# Fitting a nanobody to a DUF86 domain-containing protein

The site on this Bacteroidales DUF86 domain-containing protein posed a problem of mixed chemistry. Its largely helical surface placed nonpolar side chains beside carboxylates, histidines and an arginine, so a binder had to cover greasy surface without stranding charges away from water.

Target sequence: MREKVRDKGRLEHILEQLQNVESFLSGKTLADLQADKILQYAVIKSIEIIGEAAYMLSNEFRTQHSEVEWDGIIRMRHVLVHGYYQISVPLVWSIIEEDLPSFKEQIVKLLEITNTSRQTF

Starting nanobody: QWQLVESGGGLVQAGGSLRLSCTASGFPVREYLMGWYRQTAGNEREWVAFIFGPRATAYADSVKGRFTISRDNAKNTVYLQMNSLKPEDTAVYYCAALLDEDGDADWYWGQGTPVTVSS

Modelled complex:
Amino acid sequence: MREKVRDKGRLEHILEQLQNVESFLSGKTLADLQADKILQYAVIKSIEIIGEAAYMLSNEFRTQHSEVEWDGIIRMRHVLVHGYYQISVPLVWSIIEEDLPSFKEQIVKLLEITNTSRQTF
Amino acid sequence: QWQLVESGGGLVQAGGSLRLSCTASGFPVREYLMGWYRQTAGNEREWVAFIFGPRATAYADSVKGRFTISRDNAKNTVYLQMNSLKPEDTAVYYCAALLDEDGDADWYWGQGTPVTVSS
């Protein structure tokens, strides 16, 4: 009921932030990210929002969709902010290039499922 | 009760290879940021490599192209394959995990495994 509506909104927020990261980095390289503090903060903030929204998903929803590595996605925000000046730009870049595309596909699928369930007759 | 146990260190000639292992207990390595650091006498620990999530890895510039971090989730073990070793790689190598308890994350370390690369 209410958890279901909250979970959909959180999935939508996750997708928005994944799309924002793609937009921020369109045509960029690791060297560009290393040289641009403003770009770094924008990407890091989007990743933080993704982790927070995943954390706020209901326990039932995460259990029902355990094909997604939720604990890793949630802990991704810890990688970015623990220790003053300990952010690894190469690691952030690797997460974006290697992990986020498949995670985005999973989020799109989950939104399709959630929309279909709303139309149950 | 987490634990990190390193192994695989030793003496090797320059140009040689070693594979370090780090077996974790008390937590699954697949869910946490895992890495390797190294330390020479009189210096601070230096970052070497990280592994996180399904595929993300990162390396210090000094080891890029020579070292590879990997993970075996079934054995709960992280590896550091060190190729084309140089005398400058001589150090004590530490496995590291960024673990979260009570809402805070902090770095946890193994006891270290010494690596000596002779000329």

Every verdict on binding is a prediction from a modeled interface, with neither structures nor outcomes measured. Each round changed the baseline, the best binder so far. Numbering is sequential along each chain and follows no antibody scheme.

## Round 1: Tyr32Phe, Ala58Met

These changes were predicted to be very harmful and were dropped. Binder Tyr32 had hydrogen-bonded to target Arg75, while Ala58 rested against target Pro90 and Leu91. The lost hydroxyl or the added bulk may have mattered, but the variant could not be placed reliably.

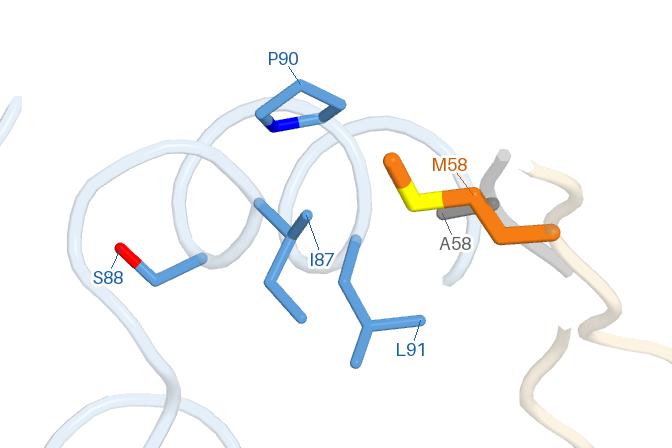
Ala58Met near target Pro90 and Leu91, with the old side chain gray, the new one orange and target residues blue. Dashes in these pictures mark polar contacts in a single prediction; the text follows the consensus of the predictions, so the two can differ.

## Round 2: Gly53Tyr, Thr57Lys

The pair came out about level in the prediction, so the baseline stayed. In CDR2, Gly53 had only grazed target Asp99, whereas tyrosine reached target Gly72 and hydrogen-bonded to Glu69. Lys57 kept threonine's backbone hydrogen bond to target Ser94. Why the added contacts brought no gain was unclear.

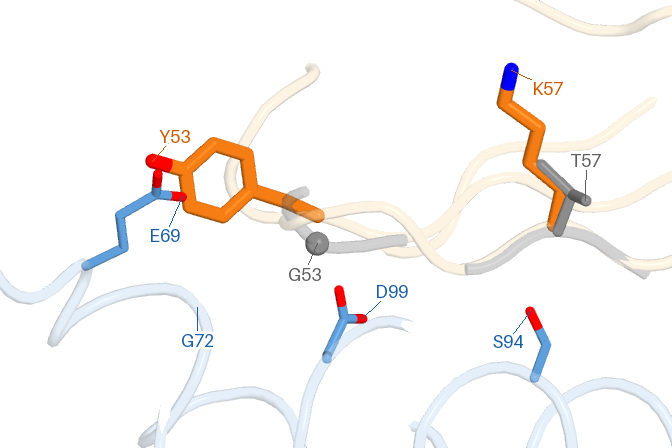
Gly53Tyr and Thr57Lys with target Glu69, Gly72, Ser94 and Asp99.

## Round 3: Glu31Trp, Phe52Val, Asp100Phe, Trp107Gln

This set badly underperformed in silico and was discarded. Binder Glu31 and Asp100 had formed salt bridges with target Arg75, Phe52 had covered target Gly72, Met76, Val79 and Ile95, and Trp107 had been peripheral. No dependable structure emerged, plausibly because charge pairing and nonpolar coverage went together.

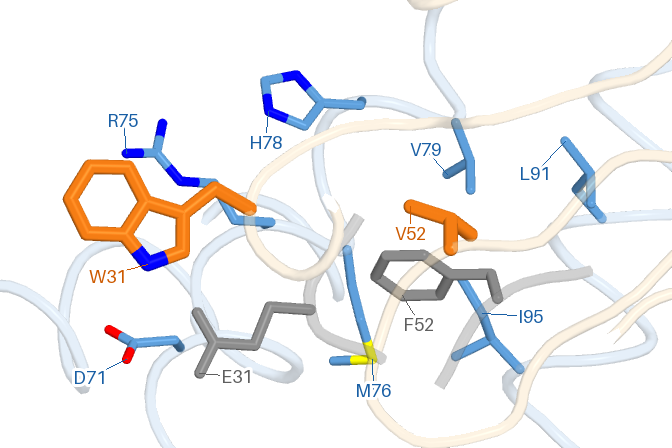
Phe52Val and Glu31Trp with target Asp71, Arg75, Met76 and Val79.

## Round 4: Phe50Met, Thr57Val

Predicted to be harmless but no improvement, these changes were not kept. Binder Met50 held target Leu91 but lost Ser88, which framework Trp47 picked up. Val57 preserved the bond to target Ser94, as expected for a backbone interaction.

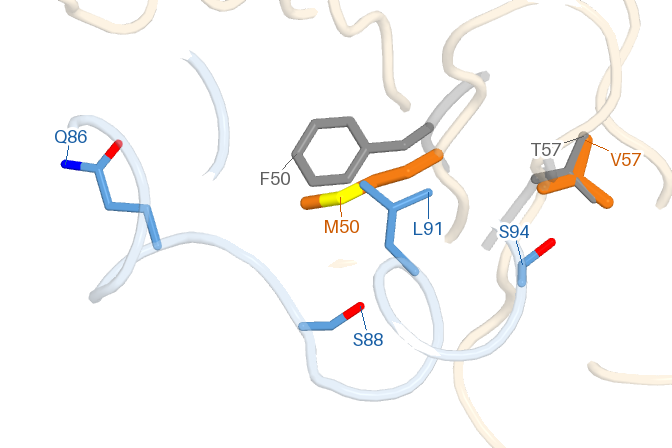
Phe50Met and Thr57Val with target Ser88, Leu91 and Ser94.

## Round 5: Pro54Gln, Thr57Lys

This pair was predicted to stabilize the complex and became the baseline. Binder Pro54 had leaned on target Asp99; glutamine lay against target Glu69 and bonded to Asp99 through its backbone. Proline lacks a backbone NH, so supplying one may have helped, although neither change was tested alone. Lys57 still bonded to target Ser94.

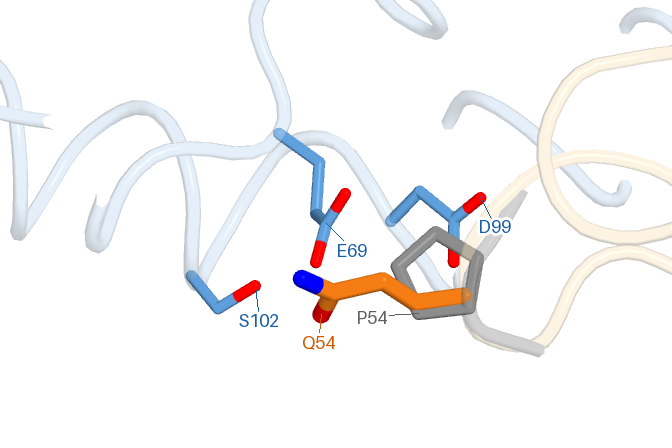
Pro54Gln with target Glu69, Asp99 and Ser102.

## Round 6: Tyr32Gln, Ala56Asn, Leu98Tyr, Ala105Asn

The combination was computed to be strongly unfavorable and was dropped. Binder Tyr32 had contacted target Arg75, Ala56 had fitted against target Ser94 and Ile95, and CDR3's Leu98 and Ala105 had met target His82. Three side chains grew, suggesting crowding, but the model was too uncertain to show it.

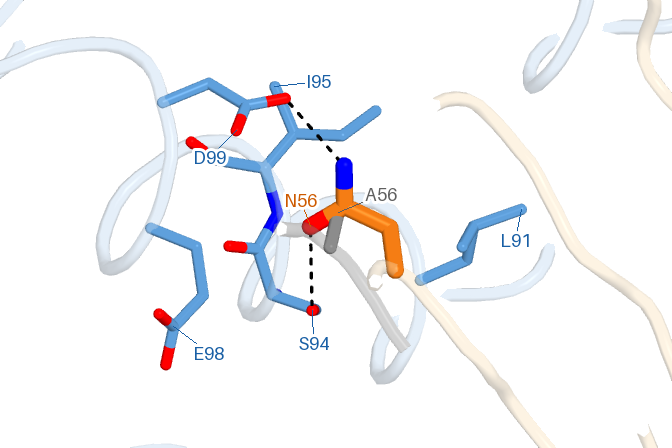
Ala56Asn with target Ser94, Ile95 and Asp99.

## Round 7: Glu31Tyr, Phe52Met, Ala56Leu, Asp100Asn

The prediction put this variant far behind, leaving the baseline unchanged. It removed both acidic partners of target Arg75, replaced the ring on target Met76 and Val79, and added bulk beside target Ile95. Without a trustworthy pose, these possible causes remained guesses.

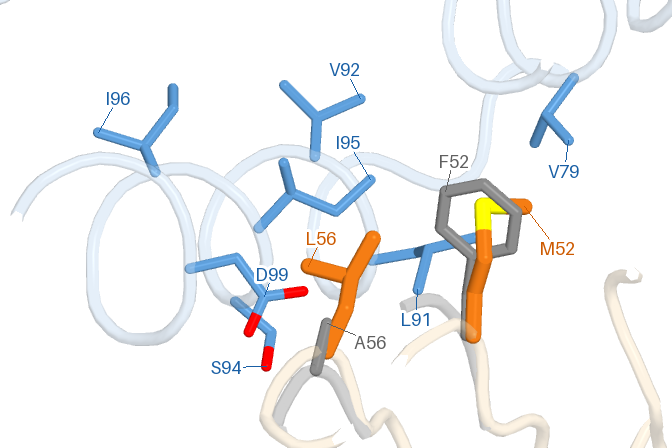
Phe52Met and Ala56Leu, laid onto the earlier design's pose, with target Val79, Ser94 and Ile95.

## Round 8: Tyr32Pro, Gly53Ala, Arg55Ala, Asp106Asn

Together these were predicted to destabilize the complex severely, and none was kept. Binder Tyr32 and Arg55 had lain against target Arg75 and Glu98, respectively, while Gly53 and Asp106 made only glancing contact. Lost packing or a proline-distorted CDR1 could have been responsible, but no clear binding mode emerged.

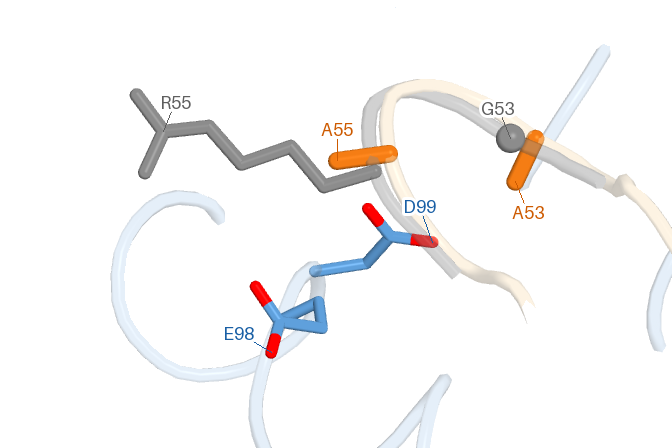
Arg55Ala and Gly53Ala with target Glu98 and Asp99.

## Round 9: Phe50Tyr, Phe52Trp, Ala58Ser, Gly103Met

In silico, this set underperformed by a wide margin and was dropped. Binder Phe50 and Ala58 had shared target Leu91, and Gly103 had skimmed target His78. Hydroxyls may have suited that leucine poorly, or Trp52 may have been too large against target Met76 and Val79. The new contacts could not be established.

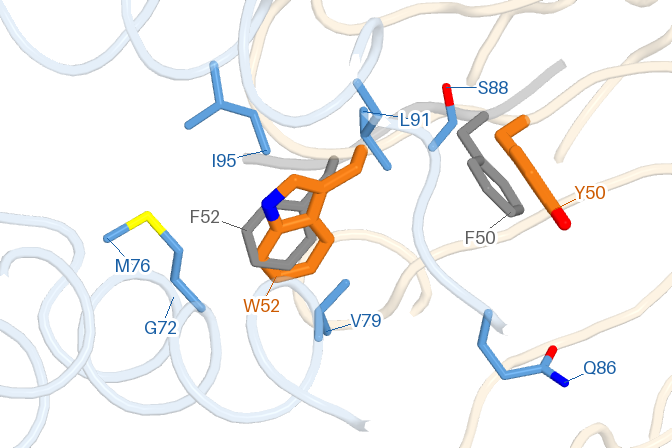
Phe52Trp and Phe50Tyr with target Met76, Val79, Ser88 and Leu91.

## Round 10: Tyr32Trp, Phe52Leu

The pair was computed to be highly unfavorable, and the baseline stood. Binder Trp32 still lay on target Arg75, but Leu52 lost target Arg75, Val79 and Ile95, keeping Met76 and gaining Leu91. Binder Asp100 also lost its salt bridge. Leucine apparently could not cover the same surface as a flat ring, though Trp32 may have contributed.

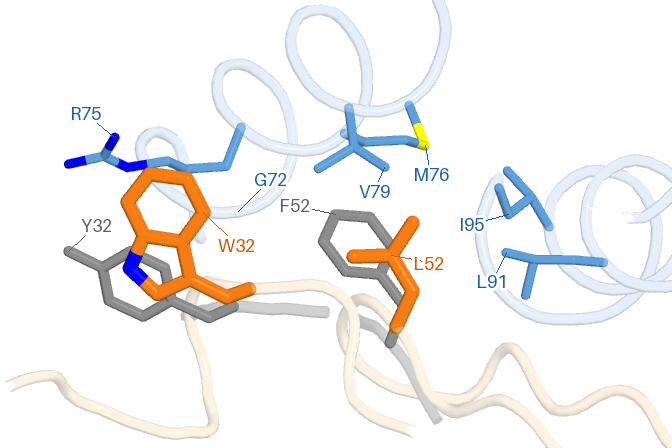
Phe52Leu and Tyr32Trp with target Arg75, Met76, Val79 and Leu91.

## Round 11: Ala56Tyr, Lys57Ser, Asp100Tyr, Gly103Gln

These changes came out far behind in the prediction and were discarded, with no reliable pose to inspect. Losing Asp100's salt bridge to target Arg75 and putting a ring where Ala56 met target Ile95 were plausible causes. Binder Lys57 had bonded only through its backbone, and Gly103 had been marginal.

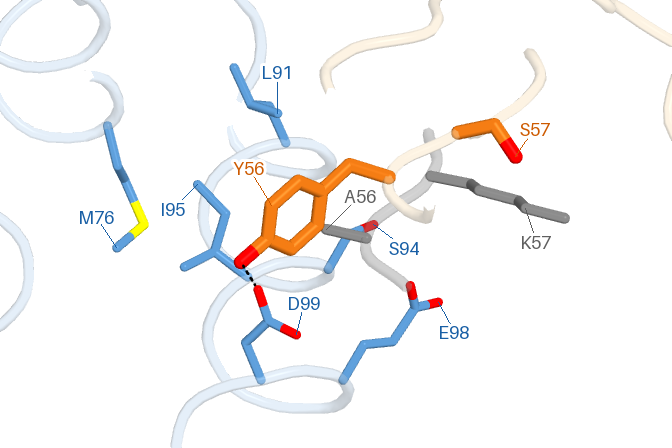
Ala56Tyr and Lys57Ser with target Ser94, Ile95 and Asp99.

## Round 12: Phe52Thr, Lys57Arg

This pair was predicted to be very harmful and was not carried forward. Binder Thr52 kept target Ile95 and gained a hydrogen bond to Asp99, but gave up Arg75, Met76 and Val79. Since Arg57 retained the backbone bond to target Ser94, the missing ring seemed the likelier cause.

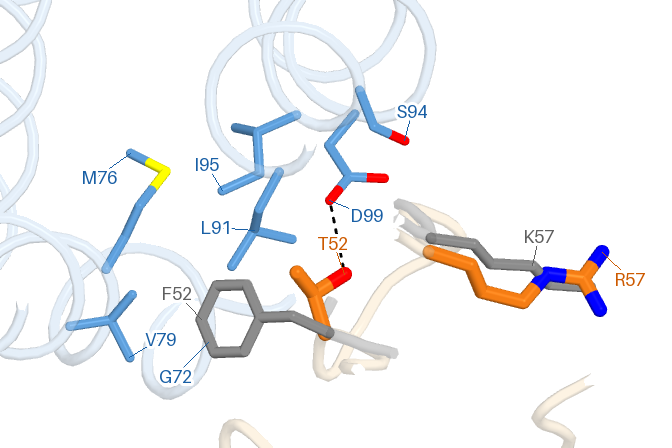
Phe52Thr and Lys57Arg with target Met76, Val79, Ser94 and Asp99.

## Round 13: Tyr32Asp, Ala56Gln, Ala58Met, Ala105Leu

A large destabilization was predicted, so the baseline remained. The binder lost its Tyr32 ring beside target Arg75, and alanines facing target Ile95, Leu91 and His82 all grew. Crowding was possible, though the variant's placement was uncertain.

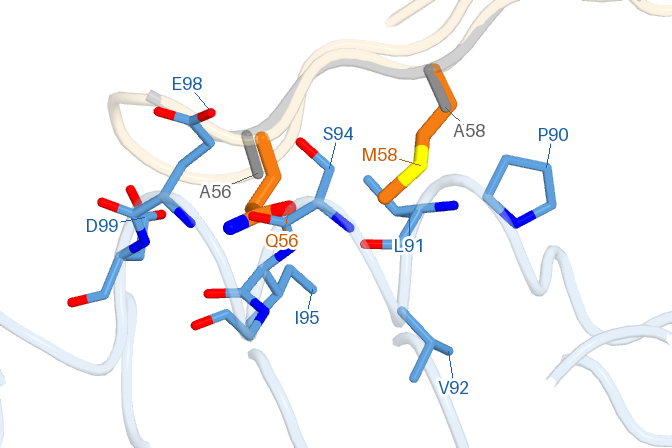
Ala56Gln and Ala58Met, laid onto the earlier design's pose, with target Pro90, Leu91 and Ile95.

## Round 14: Gly53Tyr, Asp106Glu

This variant outperformed the baseline in silico and replaced it. Where glycine had hardly reached the target, Tyr53 settled against target Glu69, Gly72, Ile73 and Asp99 and hydrogen-bonded to Glu69's backbone. Binder Glu106 made no lasting contact, and the backbone bond to target Asp99 passed from binder Gln54 to Ala56.

Tyr53 contacted more of the target than in round 2, where it brought no predicted gain. Its value may therefore have depended on neighboring Gln54 or on Glu106.

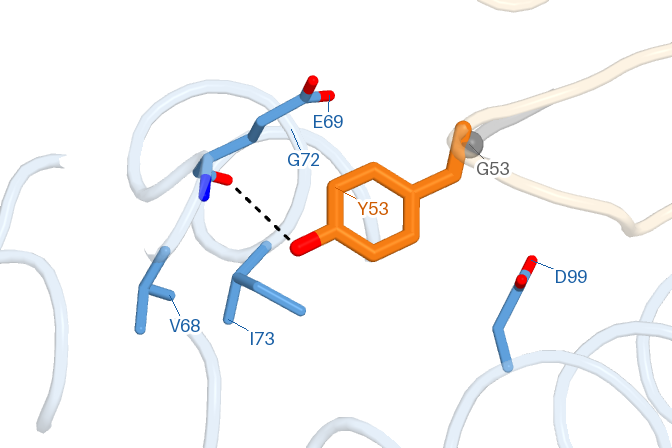
Gly53Tyr with target Glu69, Gly72, Ile73 and Asp99.

## Round 15: Glu31Lys, Phe52Tyr, Ala56Ser, Ala105Val

The set was predicted to be helpful, and all four changes entered the baseline. In CDR1, Glu31 had sat near the like-charged target Asp71, and lysine turned that mismatch into a salt bridge. Binder Tyr52 kept a ring on target Met76 and Val79, lost Ile95, and hydrogen-bonded to Gly72's backbone.

Ser56 preserved alanine's packing while adding hydrogen bonds to target Asp99 and the Ile95 backbone. Val105, like alanine, rested on target His78. Adding polar partners with little extra bulk probably helped, but no single change could be credited.

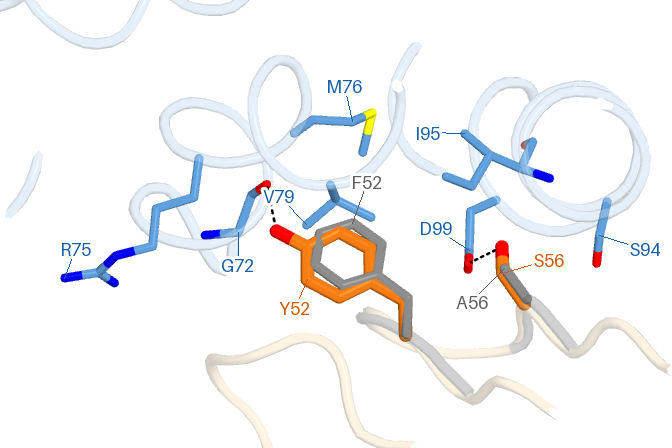
Phe52Tyr and Ala56Ser with target Gly72, Met76, Ile95 and Asp99.

## Round 16: Lys31Asp, Leu33Val

These changes were computed to be strongly unfavorable and were dropped. Binder Asp31 lost the salt bridge to target Asp71, and the shorter Val33 kept target Leu91 but not Val79. Binder Tyr52 also lost target Gly72 and Val79, suggesting that the disturbance spread into CDR2.

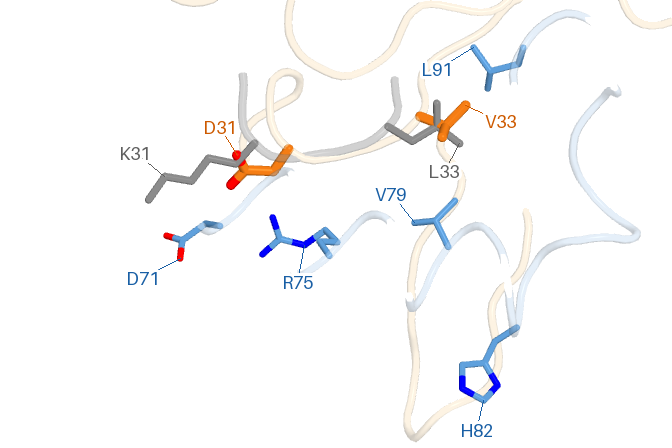
Leu33Val and Lys31Asp with target Asp71, Arg75, Val79 and Leu91.

## Round 17: Leu33Phe, Tyr53His

The pair fell far behind in the prediction and was not kept. Binder Phe33 held target Val79 but lost Leu91, while His53 lost target Ile73 and the bond to Glu69's backbone. Histidine's shorter reach, phenylalanine's different shape, or both may have been responsible.

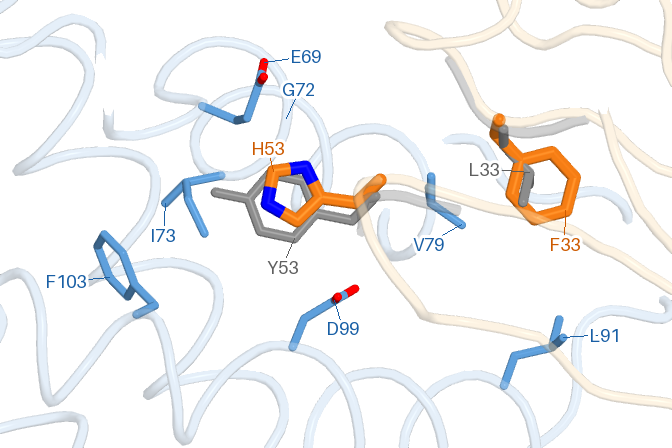
Tyr53His and Leu33Phe with target Glu69, Ile73, Val79 and Leu91.

## The resulting design

The best design came from round 15 and carried Glu31Lys, Phe52Tyr, Gly53Tyr, Pro54Gln, Ala56Ser, Thr57Lys, Ala105Val and Asp106Glu. It came out far ahead of the start in the prediction, with a confidently modeled interface.

Final sequence: QWQLVESGGGLVQAGGSLRLSCTASGFPVRKYLMGWYRQTAGNEREWVAFIYYQRSKAYADSVKGRFTISRDNAKNTVYLQMNSLKPEDTAVYYCAALLDEDGDVEWYWGQGTPVTVSS

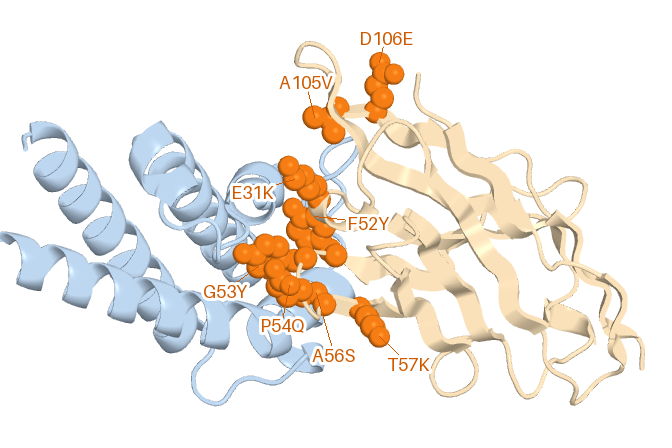
The final complex, with the target pale blue, the binder pale orange and side chains that differ from the start as orange spheres.

## What this target wants

The predictions favored an interface centered on CDR2. Binder position 52 suited a six-membered aromatic ring over target Met76 and Val79, position 53 a tyrosine reaching target Glu69 and Ile73, and position 56 a small residue such as serine beside target Ile95 and Asp99. Position 57 bonded through its backbone and tolerated several side chains.

Around that core, the favored binder had Lys31 opposite target Asp71, Leu33 spanning target Val79 and Leu91, Tyr32 and Asp100 on target Arg75, and a compact Ala58 against target Pro90.

The predictions argued against non-aromatic residues or tryptophan at binder position 52, anything larger than serine at 56, and replacing Tyr32, Leu33, Ala58 or Asp100. Because those changes always came with others, each warning remains an inference.